The surface this binder covers is a patch of helix ends and loops that takes in the target's C-terminal tail. The target is the precorrin-6Y C5,15-methyltransferase (decarboxylating) subunit CbiT from Tindallia, or possibly one domain of it, and the binder is a 112-residue nanobody. All structures and binding changes here are computed from predicted interfaces, not measured.

Target sequence: MTKQEIRWIALAMLQIQPGMTALDLGCGSGSLTVEMARMTSPEKVYAMEHKKEALEVTRRNLERFRLTGVNLMEVRAEDRLQQLPALDRVFIGGSGGALEDILCQLTPKLKPDSRIVMTAVTLETIAQAKVLLQQEPFANLTILQTGITRYVRRVGYNMAQAENPVMIFGAETNFL

Starting binder: EVQLVESGGGLVQAGGSLRLSCVASGITVETAQLAWYRQPPGNERDWVATIVRRFTFYADSVKGRFTVSRDNAKNTLYLQMNSLEPEDTATYYCWDLTNEIWGQGTLVTVSS

Modelled complex:
């Protein structure tokens, strides 16, 4: 589940332009999928989610915003990556312990000058992402740590609610 | 006009070898991002291998048995297939990632 502030940062890092093909891996409720479809076009967006209930939420959100034509796939990330077209922009919201497999399968699908943005919360995933995204053909690795504290209304007062820190990795491809 | 023409398919016994060719025109194989896919009978098209510049990538099912390569002088992409198994039976396609162009395919049948 991608928080609003993390979505804003991820979209800014992705820099999706009209005509680009975009992938939302682990799309959850589809908030990022909706934004991707607005930045390019629905038929250029692929969204993968293995949880049927979450994908149904995504479908309903796309219908509410009249973004028909998005390619919704009820699959685990590692199962159908071979069937994707060439990709310009990829968001990885969660790897489920399969990050190396995901990146290995994605890399042959990445266009020159494509970008990957991913989030990570566990030390194990953070360490793995750093190692994998530092290797060719990835380049220009950017690493951010974010912490969000919301003040939520309780009966008679506003109370701080700290959210888990999230690491954001951004990388480009360079096949030269 | 980008065109890809595959050849080299045929009938082979299990354990045997074949080399497929994909002759390209309208692109330069040396710098293009090219891939091999295969479509088993009655199934979806599966990714096999990709080559771009000095990088090669392989599906797990073919690692160690298949090798993608190219001959820049002939502007041709190759797929060397060794230790063939009946599961490798499929129509094999060459694909240009950038232009999203497919070849016509070449049939490989591996008999037991």
């Amino acid at each position: 589940m991608t928080k609003q502030e993390i979505r804003w940062i991820a979209l800014a890092m992705l820099q999706i332009q009209p005509g680009m093909t975009a992938l939302d891996l682990g799309c959850g409720s589809g908030s990022l999928t909706v934004e991707m479809a607005r930045m390019t076009s629905p038929e250029k967006v692929y969204a993968m989610e293995h949880k049927k209930e979450a994908l149904e939420v995504t479908r309903r959100n796309l219908e509410r915003f009249r973004l028909t034509g998005v390619n919704l796939m009820e699959v685990r990330a590692e199962d159908r990556l071979q069937q994707l077209p060439a990709l310009d922009r990829v968001f990885i919201g969660g790897s489920g312990g399969a990050l190396e497999d995901i990146l290995c399968q994605l890399t042959p699908k990445l266009k020159p000058d494509s970008r990957i943005v991913m989030t990570a919360v566990t030390l194990e995933t953070i360490a793995q992402a750093k190692v994998l995204l530092q290797q060719e053909p990835f380049a220009n690795l950017t690493i951010l740590q974010t912490g969000i504290t919301r003040y939520v209304r309780r009966v008679g007062y506003n109370m701080a609610q700290a959210e888990n820190p999230v690491m954001i990795f951004g990388a480009e491809t360079n096949f030269l | 006009e980008v065109q890809l023409v595959e050849s080299g398919g045929g009938l082979v016994q299990a354990g045997g070898s074949l080399r497929l060719s994909c002759v390209a025109s309208g692109i330069t194989v040396e710098t293009a991002q090219l891939a091999w896919y295969r479509q088993p009978p009655g199934n979806e098209r599966d990714w096999v291998a990709t080559i771009v510049r000095r990088f090669t990538f392989y599906a797990d099912s073919v690692k160690g048995r298949f090798t993608v390569s190219r001959d820049n002088a002939k502007n041709t992409l190759y797929l060397q297939m060794n230790s063939l198994e009946p599961e490798d039976t499929a129509t094999y396609y060459c694909w240009d990632l950038t232009n999203e162009i497919w070849g016509q395919g070449t049939l490989v049948t591996v008999s037991s």

Numbering runs sequentially along each chain and follows no antibody scheme. Every edit is made in the binder, on the current lead, which is at first the starting design.

Is Arg53Ile with Phe55Met bad news for predicted binding? Yes, very bad news. In the current lead, both CDR2 residues rest against the target's Phe175, and Phe55 also covers its Glu136 and Pro137. The variant cannot be placed reliably, perhaps because flexible methionine is a poor substitute for a flat ring, though either edit could be responsible.

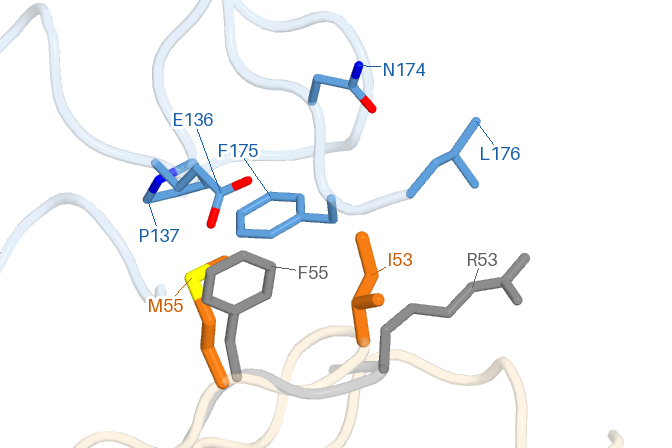
Arg53Ile and Phe55Met overlaid on the earlier pose near Glu136, Pro137 and Phe175, with old side chains gray, new ones orange and target residues blue. Dashes in these pictures mark polar contacts in a single prediction; the discussion ignores those that don't recur across predictions.

Is the variant with Arg54Lys and Phe57Ile a stronger predicted binder than the current lead? No, far weaker. Arg54 forms a salt bridge with the target's Glu136, while Phe57 lies against its Thr107, Pro108 and Phe175. Lysine keeps the charge and isoleucine stays nonpolar, yet no dependable pose emerges.

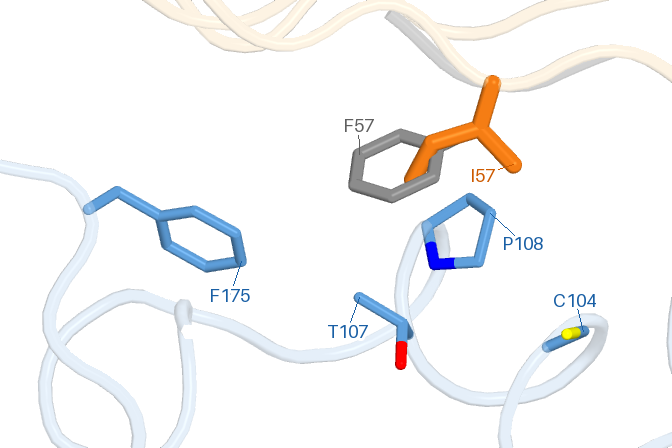
Phe57Ile overlaid on the earlier pose beside the target's Thr107, Pro108 and Phe175.

Should we expect Phe57Ile alone to leave binding intact, or change it? Change it, for the worse, and the pose is again uncertain. Aromatic rings stack well on proline and on one another, so a shorter, branched chain probably cannot span the target's Pro108 and Phe175 as Phe57 does.

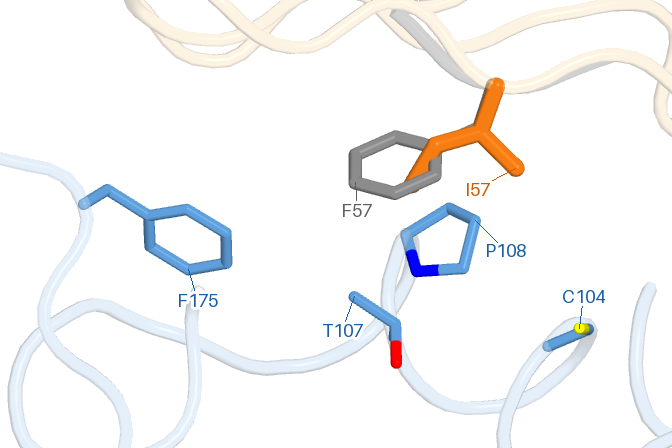
The single edit Phe57Ile laid onto the earlier pose near the target's Pro108 and Phe175.

Does Gln33Arg tend to improve or spoil modelled binding? It spoils it badly. Gln33, in CDR1, hydrogen bonds to the target's backbone at Pro108 and Leu110, whereas the arginine variant finds no trustworthy placement. Glutamine's neutral amide may fit where a longer, positive side chain does not, especially near the target's Lys109 and Lys111.

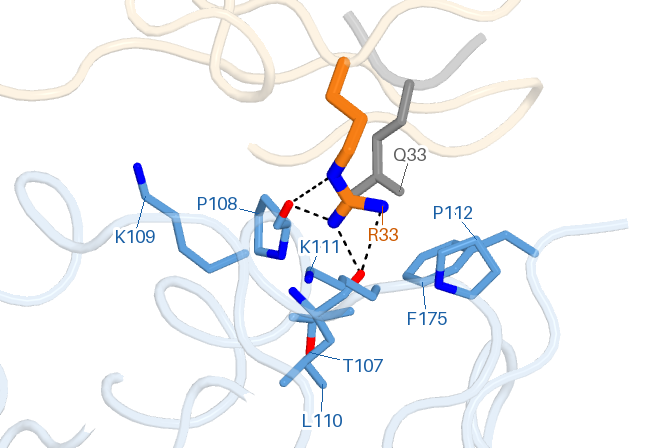
Gln33Arg beside the target's loop around Pro108, Leu110 and Lys111.

Does Arg54Lys with Glu100Asp make this a weaker binder? No, predicted binding is about unchanged, and the current lead stays. Lys54 keeps the salt bridge to the target's Glu136, suggesting that either positive side chain serves. Glu100, in CDR3, only grazes the target's Pro85 and Ala86, and aspartate makes no lasting contact. Gln33 also loses its bond to the target's Pro108, at no evident net cost.

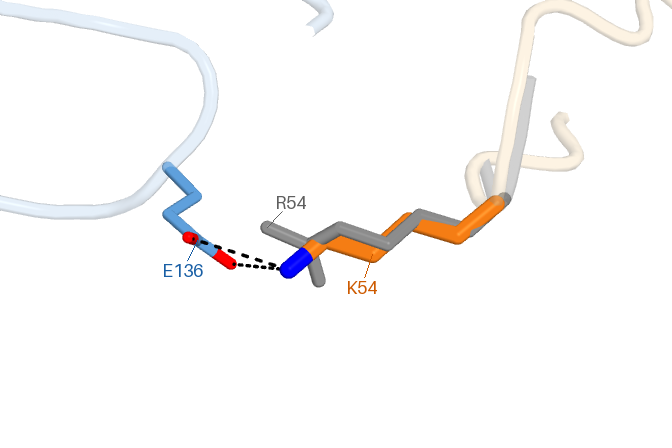
Arg54Lys facing the target's Glu136.

Is Thr50Ile bad news for binding? Yes, the prediction falls sharply. Thr50, in CDR2, sits against the target's Pro108, and with isoleucine the binder has no clear pose. Extra bulk or the missing hydroxyl may be the cause, but the contacts do not settle it.

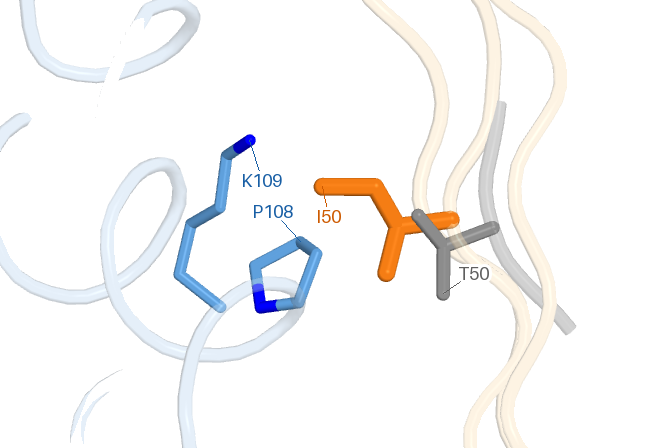
Thr50Ile overlaid on the earlier pose next to the target's Pro108 and Lys109.

Does the variant with Phe55Ala and Leu97Trp bind more strongly than the current lead? No, it is computed to be much weaker. Alanine removes the ring covering the target's Glu136, Pro137 and Phe175, while tryptophan adds bulk where CDR3 meets its Ala86 and Lys109. Either a gap or crowding could explain why the binder is no longer placed with confidence.

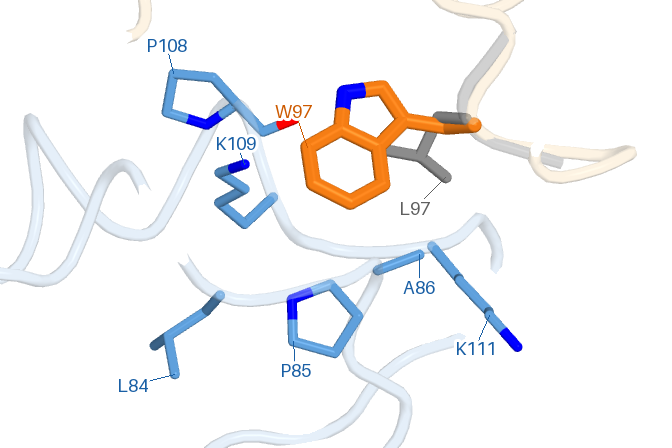
Leu97Trp laid onto the earlier pose near the target's Ala86 and Lys109.

Should we expect Arg53Gly with Thr98Ile to preserve binding, or change it? Change it, for the better, so this variant becomes the current lead. Gly53 keeps only a faint touch on the target's Phe175. In CDR3, Thr98 has no stable partner, but Ile98 leans on the target's Lys111, whose long hydrocarbon stem can suit a nonpolar neighbour. That may be the gain, although neither edit is tested alone.

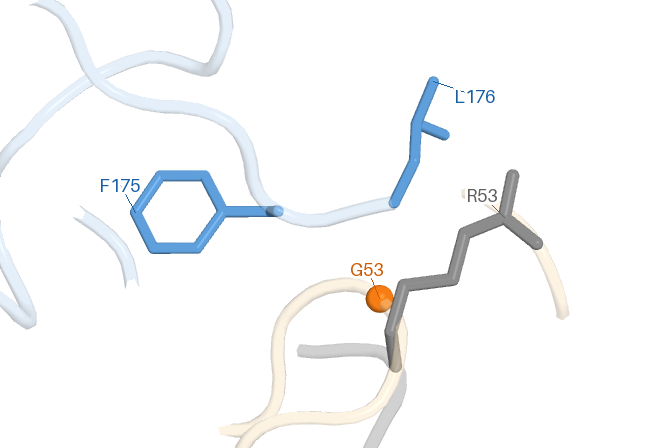
Arg53Gly beside the target's Phe175 and Leu176.

Does Ile98Pro tend to improve or spoil predicted binding? It seems to do neither, and Ile98 stays. Proline merely brushes the target's Ala86 and Lys111. Isoleucine's closer contact therefore looks dispensable, unless proline makes up for it by stiffening the loop.

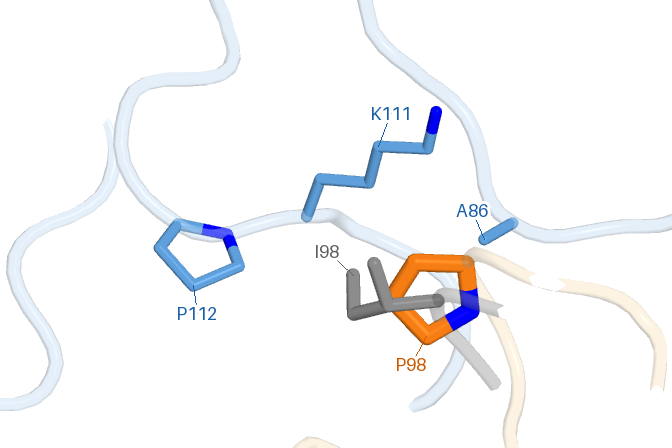
Ile98Pro near the target's Ala86, Lys111 and Pro112.

Does Gln33Ile with Phe57Tyr weaken the binder? Yes, greatly, in the model, and no reliable pose remains. Isoleucine's side chain cannot supply Gln33's hydrogen bond to the target's Leu110 backbone. Tyrosine keeps the ring but brings a hydroxyl toward the largely nonpolar patch of the target's Thr107, Pro108 and Phe175. The blame cannot be divided between them.

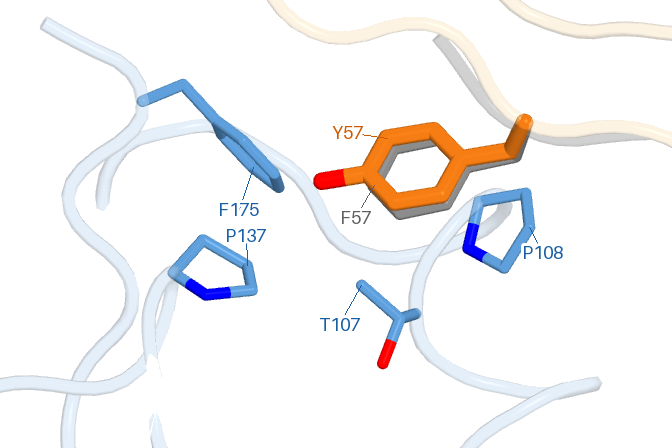
Phe57Tyr overlaid on the earlier pose by the target's Thr107, Pro108 and Phe175.

Is Thr50Val with Glu100Leu bad news for modelled binding? Yes, the loss is large and the placement doubtful. Valine is about the size of the threonine touching the target's Pro108, so the hydroxyl, absent from isoleucine too, may matter more than bulk. However, leucine also removes a charge at the rim near the target's Pro85, which clouds that inference.

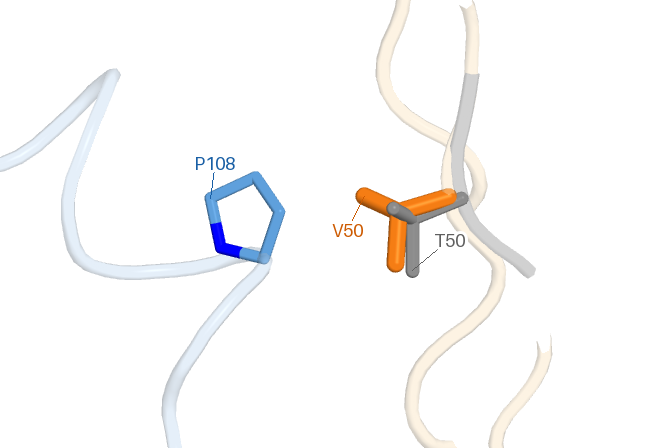
Thr50Val laid onto the earlier pose against the target's Pro108.

Is the Leu97Pro variant a stronger predicted binder than the current lead? Yes, stronger, and it takes over as the current lead. Leucine touches the target's Ala86 and Lys109, while proline keeps only Ala86, and Thr50 eases away from the target's Pro108. These thinner contacts do not explain the gain. Proline may instead hold CDR3 in a favorable shape.

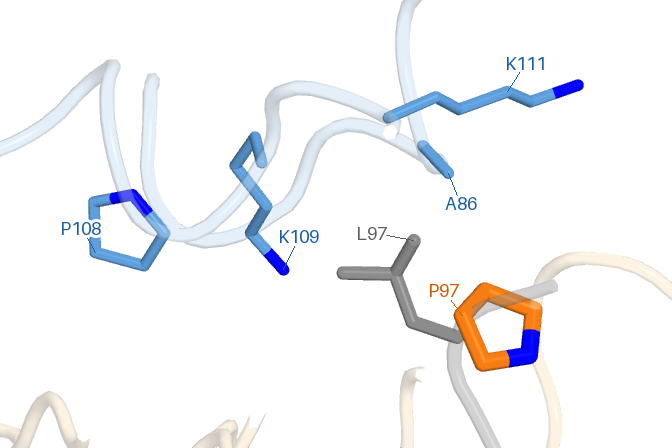
Leu97Pro near the target's Ala86 and Lys109.

Should we expect Gly53Thr with Arg54Pro to leave binding intact, or change it? Change it, much for the worse, with no convincing pose. Gly53 only skims the target's Phe175, but Arg54 now pairs with its Glu136, hydrogen bonds to the backbone of its Phe175 and Leu176, and rests on Leu176. Proline has neither a charge nor a backbone NH, making it the likelier culprit, though threonine may also restrict the loop.

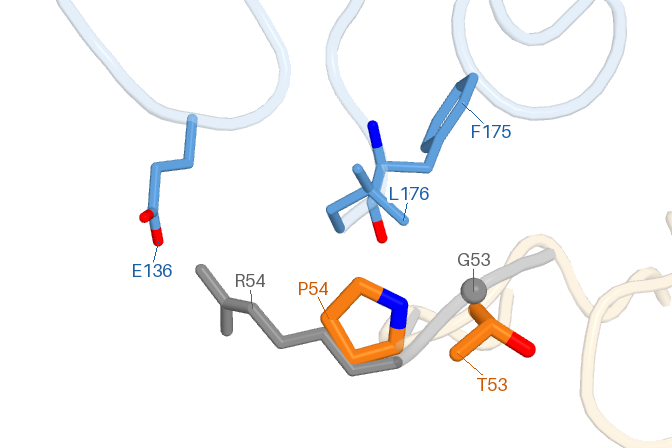
Gly53Thr and Arg54Pro overlaid on the earlier pose near the target's Glu136, Phe175 and Leu176.

Does Val52Ile with Phe57Asp tend to improve or spoil predicted binding? It spoils it severely, leaving the pose unresolved. Both original CDR2 residues press on the target's Phe175. Isoleucine adds just one carbon, whereas aspartate replaces the ring over the target's Thr107 and Pro108 with a charge that is costly to bury. The latter seems the greater disruption, in keeping with Phe57Ile.

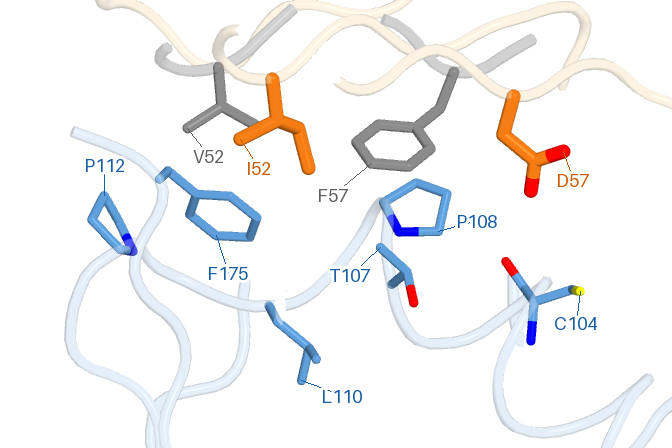
Val52Ile and Phe57Asp near the target's Thr107, Pro108 and Phe175.

Does Gly53Arg with Trp95Tyr make this a weaker binder? No, it is predicted to be stronger, and it becomes the current lead. The restored Arg53 lies along the target's Phe175 and Leu176, where glycine offers almost nothing. Meanwhile Arg54 gives up its backbone bond to Phe175 and its packing against Leu176, and Pro97 loosens from the target's Ala86. Neither residue at position 95 steadily contacts the target, but an indirect contribution from tyrosine remains possible.

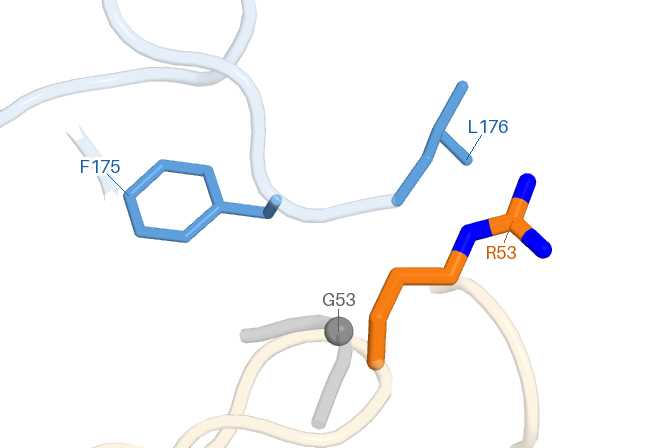
Gly53Arg alongside the target's Phe175 and Leu176.

Is Arg54Tyr with Pro97Val bad news for binding? Yes, the prediction is worse. Tyr54 holds no steady contact, forfeiting the salt bridge to the target's Glu136 and the bond to its Leu176 backbone. Val97 sits more firmly on the target's Ala86, and the binder's framework residues Tyr37, Glu44 and Arg45 gain polar links to the target's Gln82, Arg80 and Gln83, respectively. These apparently fail to offset the lost charge, the lost proline, or both.

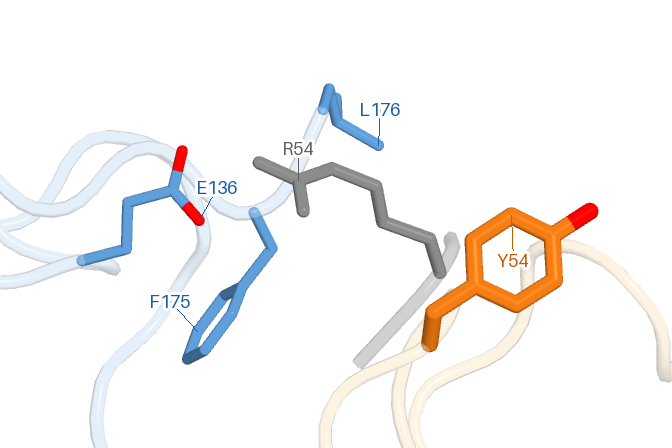
Arg54Tyr near the target's Glu136, Phe175 and Leu176.

Is the variant with Thr50Ile and Phe55Arg a stronger binder than the current lead? No, it is modelled as far weaker. The pose shifts, with Ile50 settling on the target's Thr107 and Pro108, and Arg55 pairing with its Glu136 and lying against Phe175 and Leu176. Although other new contacts form too, Arg54 loses both its links, and Tyr37 loses its hydrogen bond to the target's Lys109. The new arrangement seems a poor trade for the old.

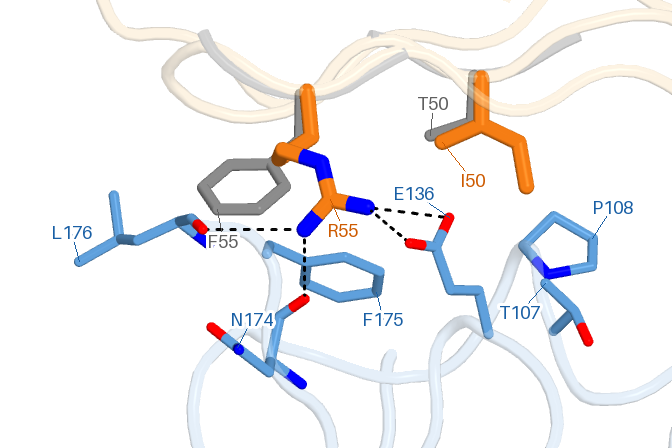
Thr50Ile and Phe55Arg near the target's Thr107, Pro108, Glu136 and Phe175, with the old binder laid onto the new pose.

Should we expect Arg54Phe with Pro97Tyr to preserve binding, or change it? Change it, greatly for the worse, and the binder cannot be positioned with any certainty. Phenylalanine's side chain can neither pair with the target's Glu136 nor hydrogen bond to its Leu176. Tyrosine puts a large ring where proline just reaches the target's Ala86, possibly crowding it. Either edit could account for the loss.

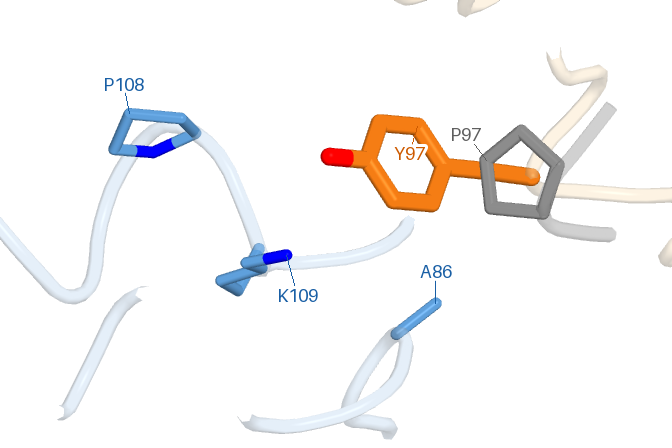
Pro97Tyr near the target's Ala86, Pro108 and Lys109.

The best design overall carries Trp95Tyr, Leu97Pro and Thr98Ile, with Arg53 back in place. It is predicted to bind far better than the starting design, and its modelled interface is moderately confident.

Final binder: EVQLVESGGGLVQAGGSLRLSCVASGITVETAQLAWYRQPPGNERDWVATIVRRFTFYADSVKGRFTVSRDNAKNTLYLQMNSLEPEDTATYYCYDPINEIWGQGTLVTVSS

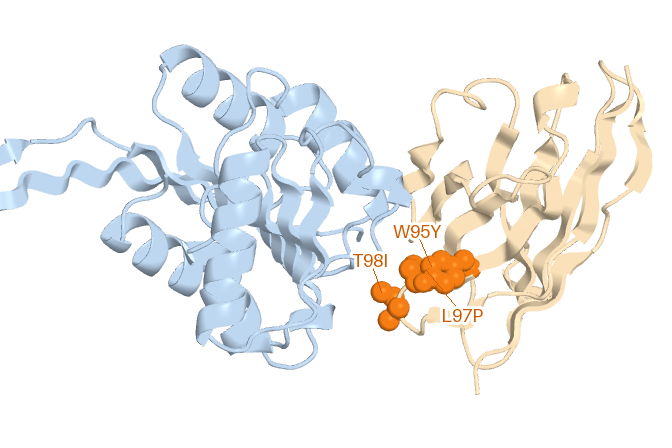
The whole final complex, with the target pale blue, the binder pale orange and the side chains that differ from the start as orange spheres.

The predictions favor a binder whose CDR2 surrounds the target's Phe175 with Val52, Arg53, Phe55 and Phe57, the two rings extending to the target's Pro137 and Pro108. Position 54 appears to need a positive charge for the target's Glu136, with lysine tolerated in the one step that keeps Phe57. Gln33 supplies a neutral hydrogen bond donor for the target's Leu110 backbone. In the framework, Tyr37 bonds to the target's Lys109 and Trp47 covers its Gln82 and Pro108, though no step tests either. In CDR3, the predictions favor proline at 97 and accept isoleucine or proline at 98.

They disfavor replacing Gln33, Thr50 or Phe57, each of which suffers from a single edit. On the less direct evidence of paired edits, they also argue against losing the ring at 55, removing the charge at 54 or putting a large aromatic side chain at 97.